The target is large ribosomal subunit protein uL29 from the Microgenomates group.

Target sequence (residues cited without a prefix): MAERKPQIKLSEMAVEELRSLAREMKNEIEKTRLGTAVKKTKNTRVFFNLRKKLARVLTEIKIKMR

Starting antibody Fv (heavy chain H: and light chain L:, each numbered sequentially): VH: QVQLVESGGGLVQPGRSLRLSCAASGFTIGEYGSHWVRQVPGKGLEWVSGISAIDGFTVYADFVKGRFTIARDNAKNSLFLQMNSLRAEDTALYYCAKIEFNVETLSHRMDVWGQGTTVTVSS VL: AIQMTQSPSSLSASVGDRVTITCRTSQTSGYYVNWYQQKPGKAPKLLIYDTDSLESGVPSRFSGSGYGTDFTLTISSLQPEDFATYFCQQIFFYRAAFGQGTKVEIK

This is the structural model for those sequences.
């Protein structure tokens, strides 16, 4: 049988786990805005994707809080 | 060159306090999560406490029970562990570790460790 | 709280042997496992992150795999410098847990 690399599924996470994840993603976005030298010159695709992932996490929190 | 150096360990009596320091060089400590991990010589690793990157959210292992406080001082580029009400079972080598967050997998790892500072709690 | 159980607690092996260490976690879904090597008197060193990703500078004889609650570290051909203690770990949103460790000794 094929063993699969574990992946996080947002729908399987508890609300507090999702809140913690959202915090980490917001912190990573904020780190870039505070101008770490390496990340200042990069990288609209990476941060666009991270913001999209964050939006999905926040949506899942709203779903679970209904 | 990325490095963490712990200090502040020593011999103290039960019930006393000790403050551990962890100086970071080669990176900005506030941009990453940081943890304290302890180890009794010849035994396993035991997570003690962590603080998140940027916003400084703190978490503690259950055995801490309010006795320890993790803190970060960005001006000193340093992490601290204030240990109060020390017990014999707190005797260990204390490491600090840098936490890397992988934005692709949304996961964490301890990629850089210090060499540790020894705390001995004994009468 | 996450509980991680490694097996075996120790093993003896010869240079050139294939070594397998297993780790079981109480966390039932979706989370990665990291592996660390520790030599006497030294701090732990990251070997494998996110279950199967090799840390930079780590020899390719080290590999990781796993799914669900069961994870494995494999050393395909044990070398003299690989005699050490190995720890599995999960970090779940600022909390961490370690396995008890597996000591790999020369036979």
């Amino acid at each position: 049988m094929a063993e699969r690399k574990p992946q996080i599924k947002l729908s399987e996470m508890a609300v507090e786990e999702l809140r913690s994840l959202a915090r980490e993603m917001k912190n990573e976005i904020e780190k870039t805005r505070l101008g770490t030298a390496v990340k200042k010159t990069k990288n609209t695709r990476v941060f666009f994707n991270l913001r999209k992932k964050l939006a999905r996490v926040l949506t899942e929190i709203k779903i679970k809080m209904r | 060159q990325v490095q963490l150096v712990e200090s502040g360990g020593g011999l103290v009596q039960p019930g006393r306090s000790l403050r551990l320091s962890c100086a970071a060089s080669g990176f900005t400590i506030g941009e990453y999560g940081s943890h304290w991990v302890r180890q009794v010589p010849g035994k396993g690793l035991e997570w003690v406490s962590g603080i998140s990157a940027i916003d400084g959210f703190t978490v503690y292992a259950d055995f801490v029970k309010g006795r320890f406080t993790i803190a970060r001082d960005n001006a000193k580029n340093s992490l601290f562990l204030q240990m109060n009400s020390l017990r014999a079972e707190d005797t260990a080598l204390y490491y600090c570790a840098k936490i890397e967050f992988n934005v692709e997998t949304l996961s964490h790892r301890m990629d850089v460790w210090g060499q540790g500072t020894t705390v001995t709690v004994s009468s | 709280a996450i509980q991680m159980t490694q097996s075996p607690s120790s093993l003896s092996a010869s240079v050139g042997d294939r070594v397998t260490i297993t780790c079981r976690t109480s966390q039932t879904s979706g989370y990665y496992v990291n592996w660390y090597q520790q030599k006497p008197g030294k701090a732990p060193k990251l070997l494998i992150y996110d279950t199967d990703s090799l840390e930079s500078g780590v020899p390719s004889r080290f590999s990781g795999s796993g799914y669900g609650t069961d994870f494995t570290l494999t050393i395909s051909s044990l070398q003299p410098e690989d005699f050490a203690t190995y720890f599995c770990q999960q970090i779940f949103f600022y909390r961490a847990a370690f396995g008890q460790g597996t000591k790999v000794e020369i036979k």

All structures and effects on binding described here are computational predictions, not measurements.

## Mutant 1

L:S29D replaces a CDR-L1 serine that only grazes Glu12. The mutant is predicted to bind more tightly and becomes the best design so far. L:Asp29 forms a salt bridge with Lys9, a likely source of the gain. The pose also shifts: CDR-H2 picks up packing against Glu16 and Glu24, while H:Glu31 leaves Lys31 and Thr36.

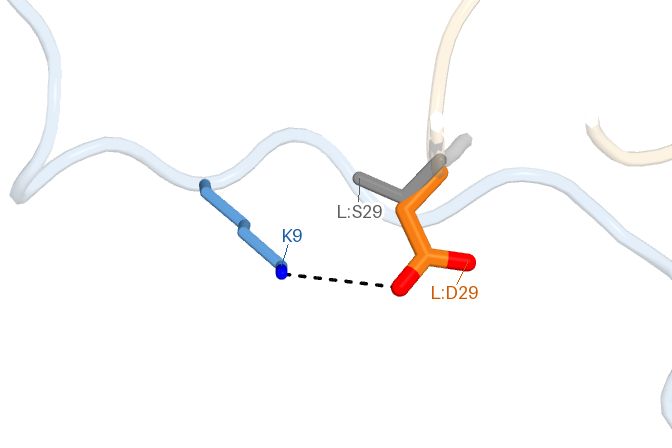
L:S29D near Lys9, with the old binder laid onto the new pose, the old side chain gray, the new one orange and target residues blue. Only one of the repeated predictions is pictured each time, with dashes for its possible hydrogen bonds; the text counts only contacts that most of the models share.

## Mutant 2

H:E31D/I54L/F57Y/F101Y spans the heavy-chain CDRs. H:Glu31 brushes Asn27, H:Ile54 packs on Arg23 and Asn27, H:Phe57 on Glu16 and Glu17, and H:Phe101 on Leu21, Glu24, Met25 and Glu28. Computed binding goes down sharply, and the set is dropped. H:Leu54 and H:Tyr57 keep their partners, H:Asp31 has none, and H:Tyr101 loses Met25 and Glu28. Its hydroxyl may suit this partly nonpolar patch poorly, although no replacement is isolated.

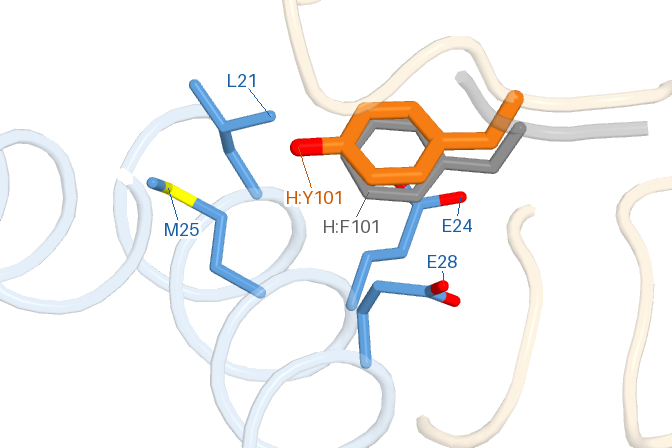
H:F101Y with Leu21, Glu24, Met25 and Glu28.

## Mutant 3

H:I54P/D55Q/V103N and L:G30Q come together. In CDR-H2, H:Ile54 rests on Arg23 and Asn27, and H:Asp55 forms a salt bridge with Arg23. H:Val103 in CDR-H3 packs on Met25, Glu28 and Leu50, while L:Gly30 skims Pro6, Gln7 and Ile8. The calculation strongly disfavors the mutant, which is discarded. It cannot be placed reliably on the target. The lost charge, a backbone constrained by proline and an amide among nonpolar residues could each contribute.

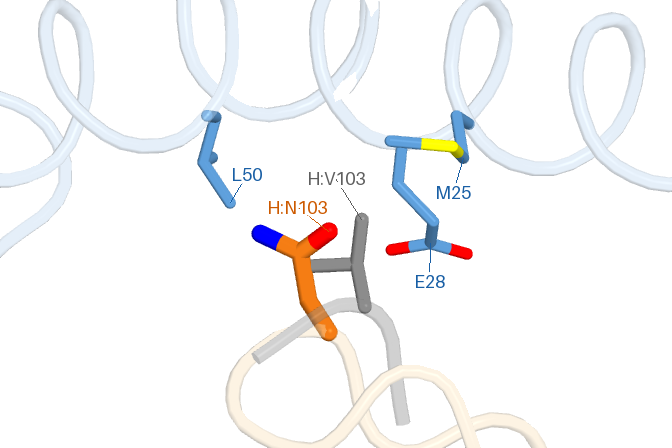
H:V103N with Met25, Glu28 and Leu50, the mutant laid onto the earlier pose.

## Mutant 4

H:S52G accompanies L:Y31H/Y94W/R95A. H:Ser52 and L:Arg95 lightly touch Ser20 and Glu17, respectively, and L:Tyr31 packs on Ile8. L:Tyr94 in CDR-L3 lies against Ser20 and Glu24, hydrogen bonding to Glu24 and the Leu21 backbone. The mutant is predicted to bind more weakly and is not kept. L:Trp94 packs on Glu17, Ser20 and Leu21 without those hydrogen bonds, suggesting that the tyrosine hydroxyl matters. However, L:His31 also loosens from Ile8, and H:Gly52 and L:Ala95 make no lasting contact.

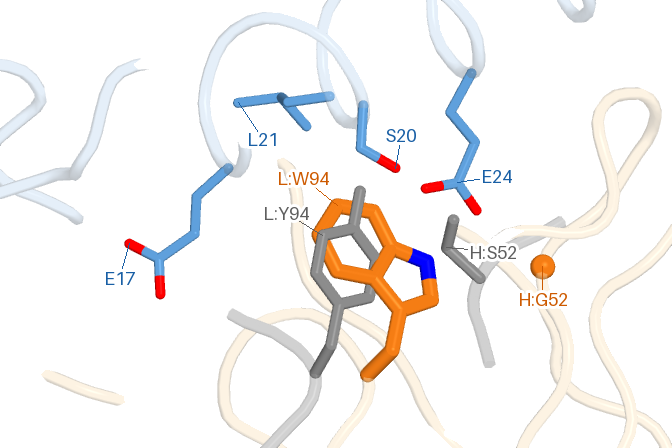
L:Y94W and H:S52G with Glu17, Ser20, Leu21 and Glu24.

## Mutant 5

H:I54M/F101L joins L:Y31R/R95M. H:Ile54 contacts Arg23 and Asn27, H:Phe101 covers Leu21, Glu24, Met25 and Glu28, L:Tyr31 meets Ile8, and L:Arg95 grazes Glu17. The modelled interface deteriorates, so none is retained. In a shifted pose, H:Met54 keeps only Asn27 and H:Leu101 only Glu24, while L:Arg31 scarcely reaches Ile8 and L:Met95 is out of contact. Thinner packing, including the loss of the aromatic rings, is a plausible cause.

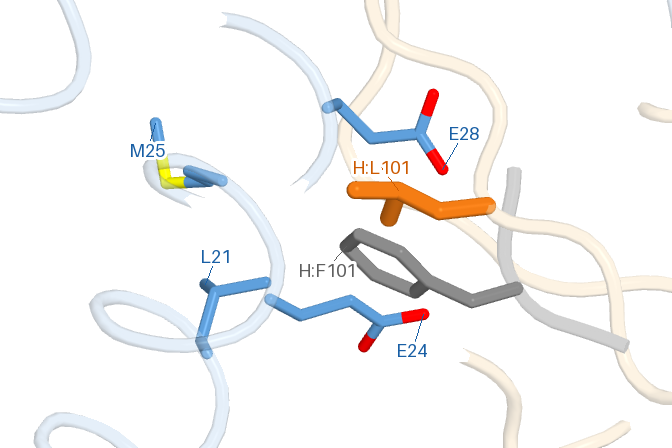
H:F101L with Leu21, Glu24, Met25 and Glu28.

## Mutant 6

L:D29K reverses the charge of the residue paired with Lys9. The result is a predicted loss, and aspartate stays. L:Lys29 packs on Glu12 and hydrogen bonds to its backbone, but the salt bridge is gone. The binder regains Lys31 contacts seen in the starting pose and gives up CDR-H2 packing on Glu16 and Glu24, so this position may help set the overall placement.

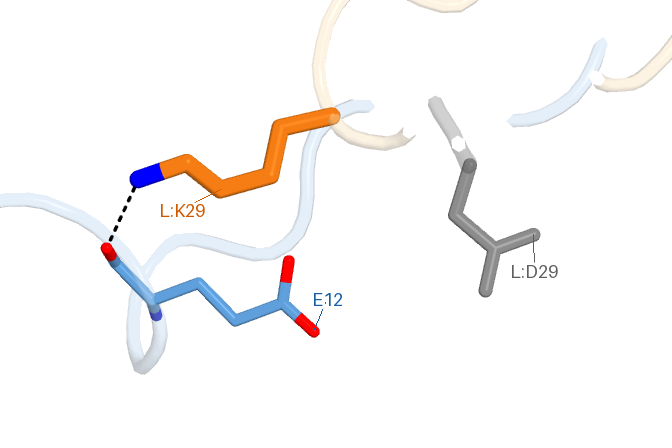
L:D29K near Glu12, with the old binder laid onto the new pose.

## Mutant 7

H:F57L/E104D is combined with L:G30H/Y31K. H:Phe57 packs on Glu16 and Glu17, and H:Glu104 makes a backbone hydrogen bond to Lys53. L:Gly30 skims Pro6 through Ile8, and L:Tyr31 rests on Ile8. Computed binding is essentially unchanged, and the best design so far stands. H:Leu57 and H:Asp104 preserve the old contacts, L:Lys31 moves to Pro6, and L:His30 has no steady partner. New hydrogen bonds from H:Ser52 to Ser20 and L:Tyr32 to the Pro6 backbone may offset contacts lost by CDR-L3.

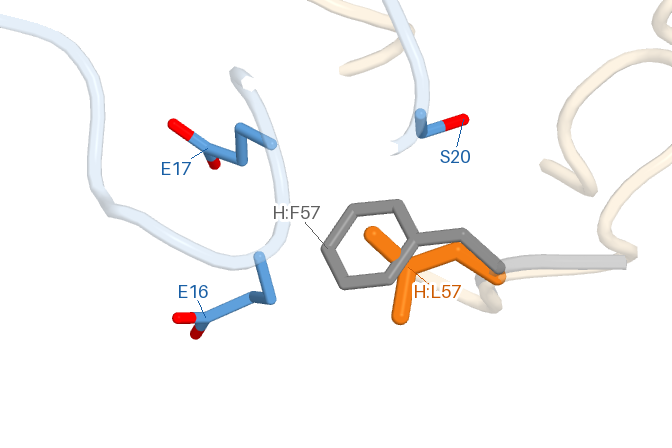
H:F57L with Glu16, Glu17 and Ser20.

## Mutant 8

H:F101R alters only the CDR-H3 ring lying on Leu21, Glu24, Met25 and Glu28. The mutant is predicted to bind much more weakly and is set aside. No dependable pose emerges. Although the nearby glutamates might seem to invite arginine, this helical surface apparently needs a nonpolar ring over Leu21 and Met25 more than an opposite charge.

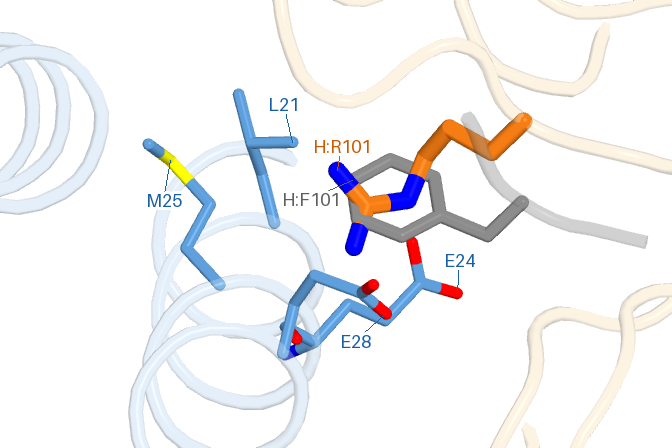
H:F101R with Leu21, Glu24, Met25 and Glu28.

## Mutant 9

H:E104M replaces a CDR-H3 glutamate whose contact is a backbone hydrogen bond to Lys53. The calculation is indifferent, and the replacement is not adopted. H:Met104 keeps that bond and adds packing on Leu50, while L:Phe93 loses Ile8. The acidic side chain appears dispensable, as expected for a main-chain interaction.

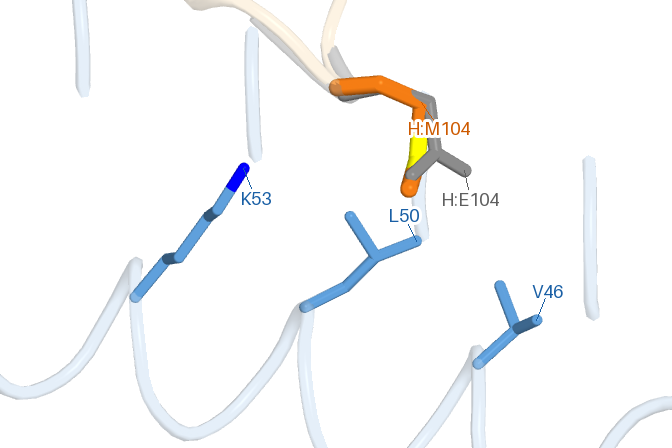
H:E104M with Val46, Leu50 and Lys53.

## Mutant 10

H:F57D substitutes an acid for the CDR-H2 ring on Glu16 and Glu17. Computed binding goes down, and phenylalanine remains. H:Asp57 makes no stable contact, and light-chain packing on Arg4 and Pro6 also suffers. Aspartate is probably too short to pack here and is repelled by the glutamates, whereas uncharged leucine and tyrosine both maintain contact.

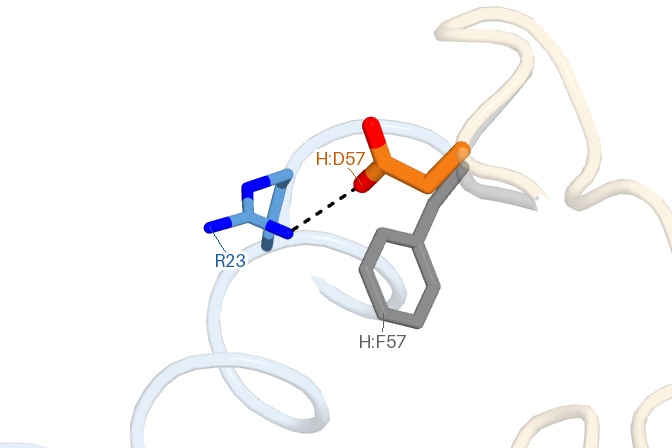
H:F57D near Arg23, with the old binder laid onto the new pose.

## Mutant 11

H:S52E is paired with L:G30P/Y31E/R95F. L:Tyr31 packs on Ile8, and the others touch only lightly: H:Ser52 at Ser20, L:Gly30 at Pro6 through Ile8, and L:Arg95 at Glu17. A large predicted loss rules the set out. H:Glu52 gains a hydrogen bond to Ser20 and a salt bridge with Arg23, but presses against the like-charged Glu24 in a shifted pose. L:Glu31 barely reaches Pro6, and L:Pro30 and L:Phe95 lack steady partners. Repulsion and lost packing may together outweigh the new bonds.

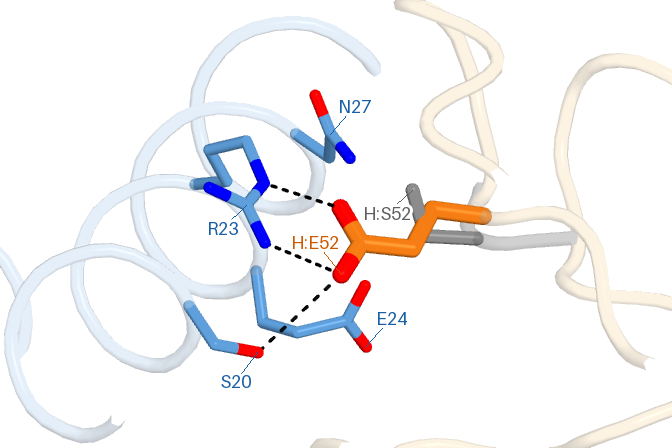
H:S52E with Ser20, Arg23, Glu24 and Asn27, the old binder laid onto the new pose.

## Mutant 12

H:L106E places a charge at a CDR-H3 position packed against Ile8, Leu21 and Met25. The modelled interface deteriorates markedly, so leucine is kept. H:Glu106 forms a salt bridge with Lys53 and touches Pro6 and Met25, but abandons Ile8 and Leu21. Light-chain tyrosines also lose their hold on the target's N-terminal loop. The ion pair seems a poor exchange for hydrophobic packing.

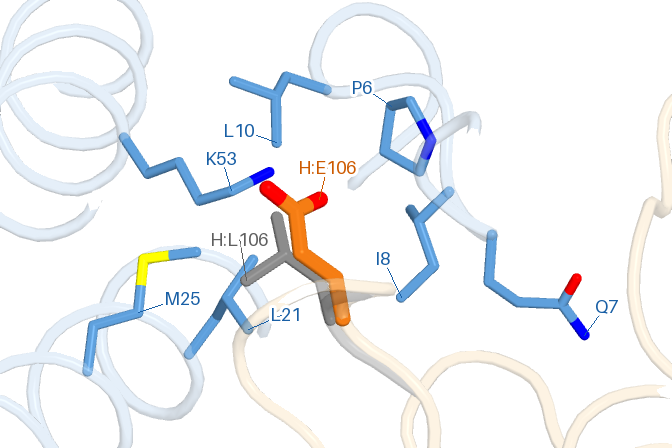
H:L106E with surrounding residues including Pro6, Ile8, Leu21, Met25 and Lys53.

## Mutant 13

H:F57Y/V103I/E104Y comes with L:F92H. H:Phe57 packs on Glu16 and Glu17, H:Val103 on Met25, Glu28 and Leu50, and H:Glu104 bonds to Lys53 through the backbone. L:Phe92 has no steady contact. The mutant is favored by the calculation and becomes the best design so far, with all its replacements carried forward.

H:Ile103 adds Ile29 and a backbone hydrogen bond to Lys53. H:Tyr104 keeps its backbone bond while covering Val46 and Leu50, H:Tyr57 adds Ser20, and L:His92 stays out of contact. Fuller coverage of the nonpolar helical surface probably helps, but no single replacement can be credited. H:F57Y also occurs in mutant 2, and reaching Leu50 is not enough in mutant 9.

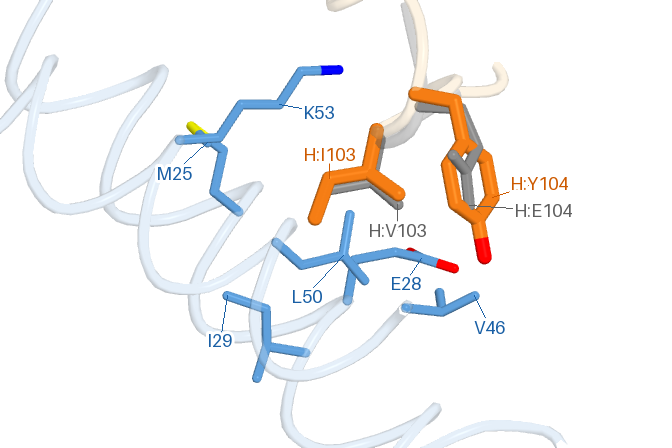
H:V103I/E104Y with Met25, Glu28, Ile29, Val46, Leu50 and Lys53.

## Mutant 14

L:D29L replaces the CDR-L1 aspartate, which now only grazes Lys9. Computed binding falls steeply, and the replacement is rejected. L:Leu29 finds no partner, and the pose shifts, with CDR-H2 losing contacts at Ser20 and Glu24 and gaining others at Asn27 and Glu30. So slight a local contact does not explain the size of the loss, although aspartate may again be steadying the placement.

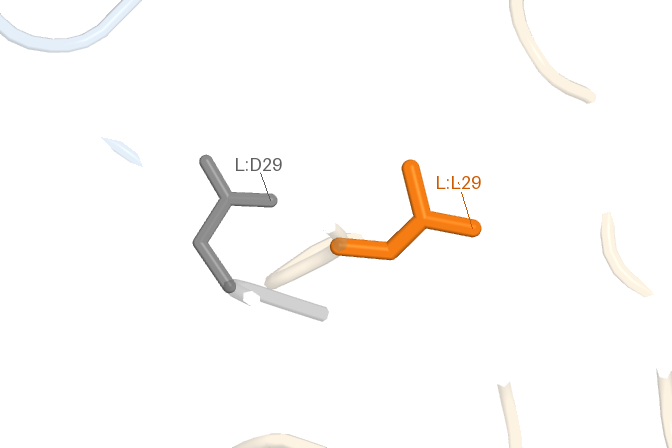
L:D29L, with the old binder laid onto the new pose and no target residue close enough to draw.

## Mutant 15

H:F101V shortens the CDR-H3 side chain that now packs on Leu21, Glu24 and Met25. The mutant is predicted to bind far more weakly and is not carried forward. H:Val101 touches only Glu28, and the binder shifts, breaking the hydrogen bond between H:Asp55 and Ser20. Hydrophobicity alone seems insufficient without the reach and flat face of phenylalanine.

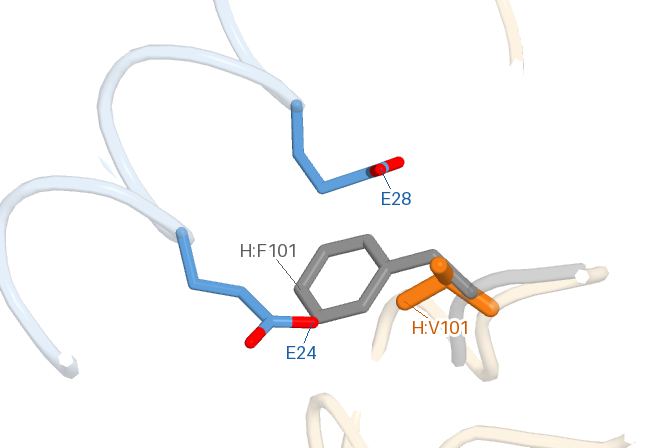
H:F101V with Glu24 and Glu28.

## What the predictions favor

The best design overall is mutant 13, carrying H:F57Y/V103I/E104Y and L:S29D/F92H. It has a confidently modelled interface and is predicted to bind much more tightly than the starting antibody.

Final sequence: VH: QVQLVESGGGLVQPGRSLRLSCAASGFTIGEYGSHWVRQVPGKGLEWVSGISAIDGYTVYADFVKGRFTIARDNAKNSLFLQMNSLRAEDTALYYCAKIEFNIYTLSHRMDVWGQGTTVTVSS VL: AIQMTQSPSSLSASVGDRVTITCRTSQTDGYYVNWYQQKPGKAPKLLIYDTDSLESGVPSRFSGSGYGTDFTLTISSLQPEDFATYFCQQIHFYRAAFGQGTKVEIK

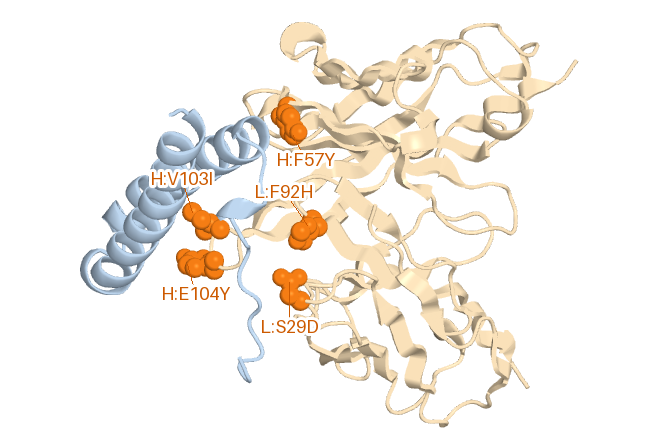
The final complex, with the target pale blue, the binder pale orange and side chains that differ from the start as orange spheres.

The predictions favor nonpolar CDR-H3 side chains against the target's helices. H:Phe101 and H:Leu106 cover Leu21 and Met25, and every mutant altering either is disfavored. H:Ile103 and H:Tyr104, favored as part of a set, extend the packing to Ile29, Val46 and Leu50 while bonding to Lys53 through the backbone.

Around this core, the modelled interface uses hydrogen bonds from L:Tyr94 and H:His108 to Glu24, and from H:Asp55 to Ser20. H:57 suits a sizeable uncharged residue against Glu16 and Glu17. Light-chain aromatics hold the N-terminal loop at Arg4, Pro6 and Ile8, and L:29, near Lys9, favors aspartate over serine, lysine or leucine.

The calculations argue against charges at H:101 or H:106, a smaller side chain at H:101, and acids facing the target's glutamates. A new salt bridge brings no predicted gain in the mutants where it comes at the cost of hydrophobic packing.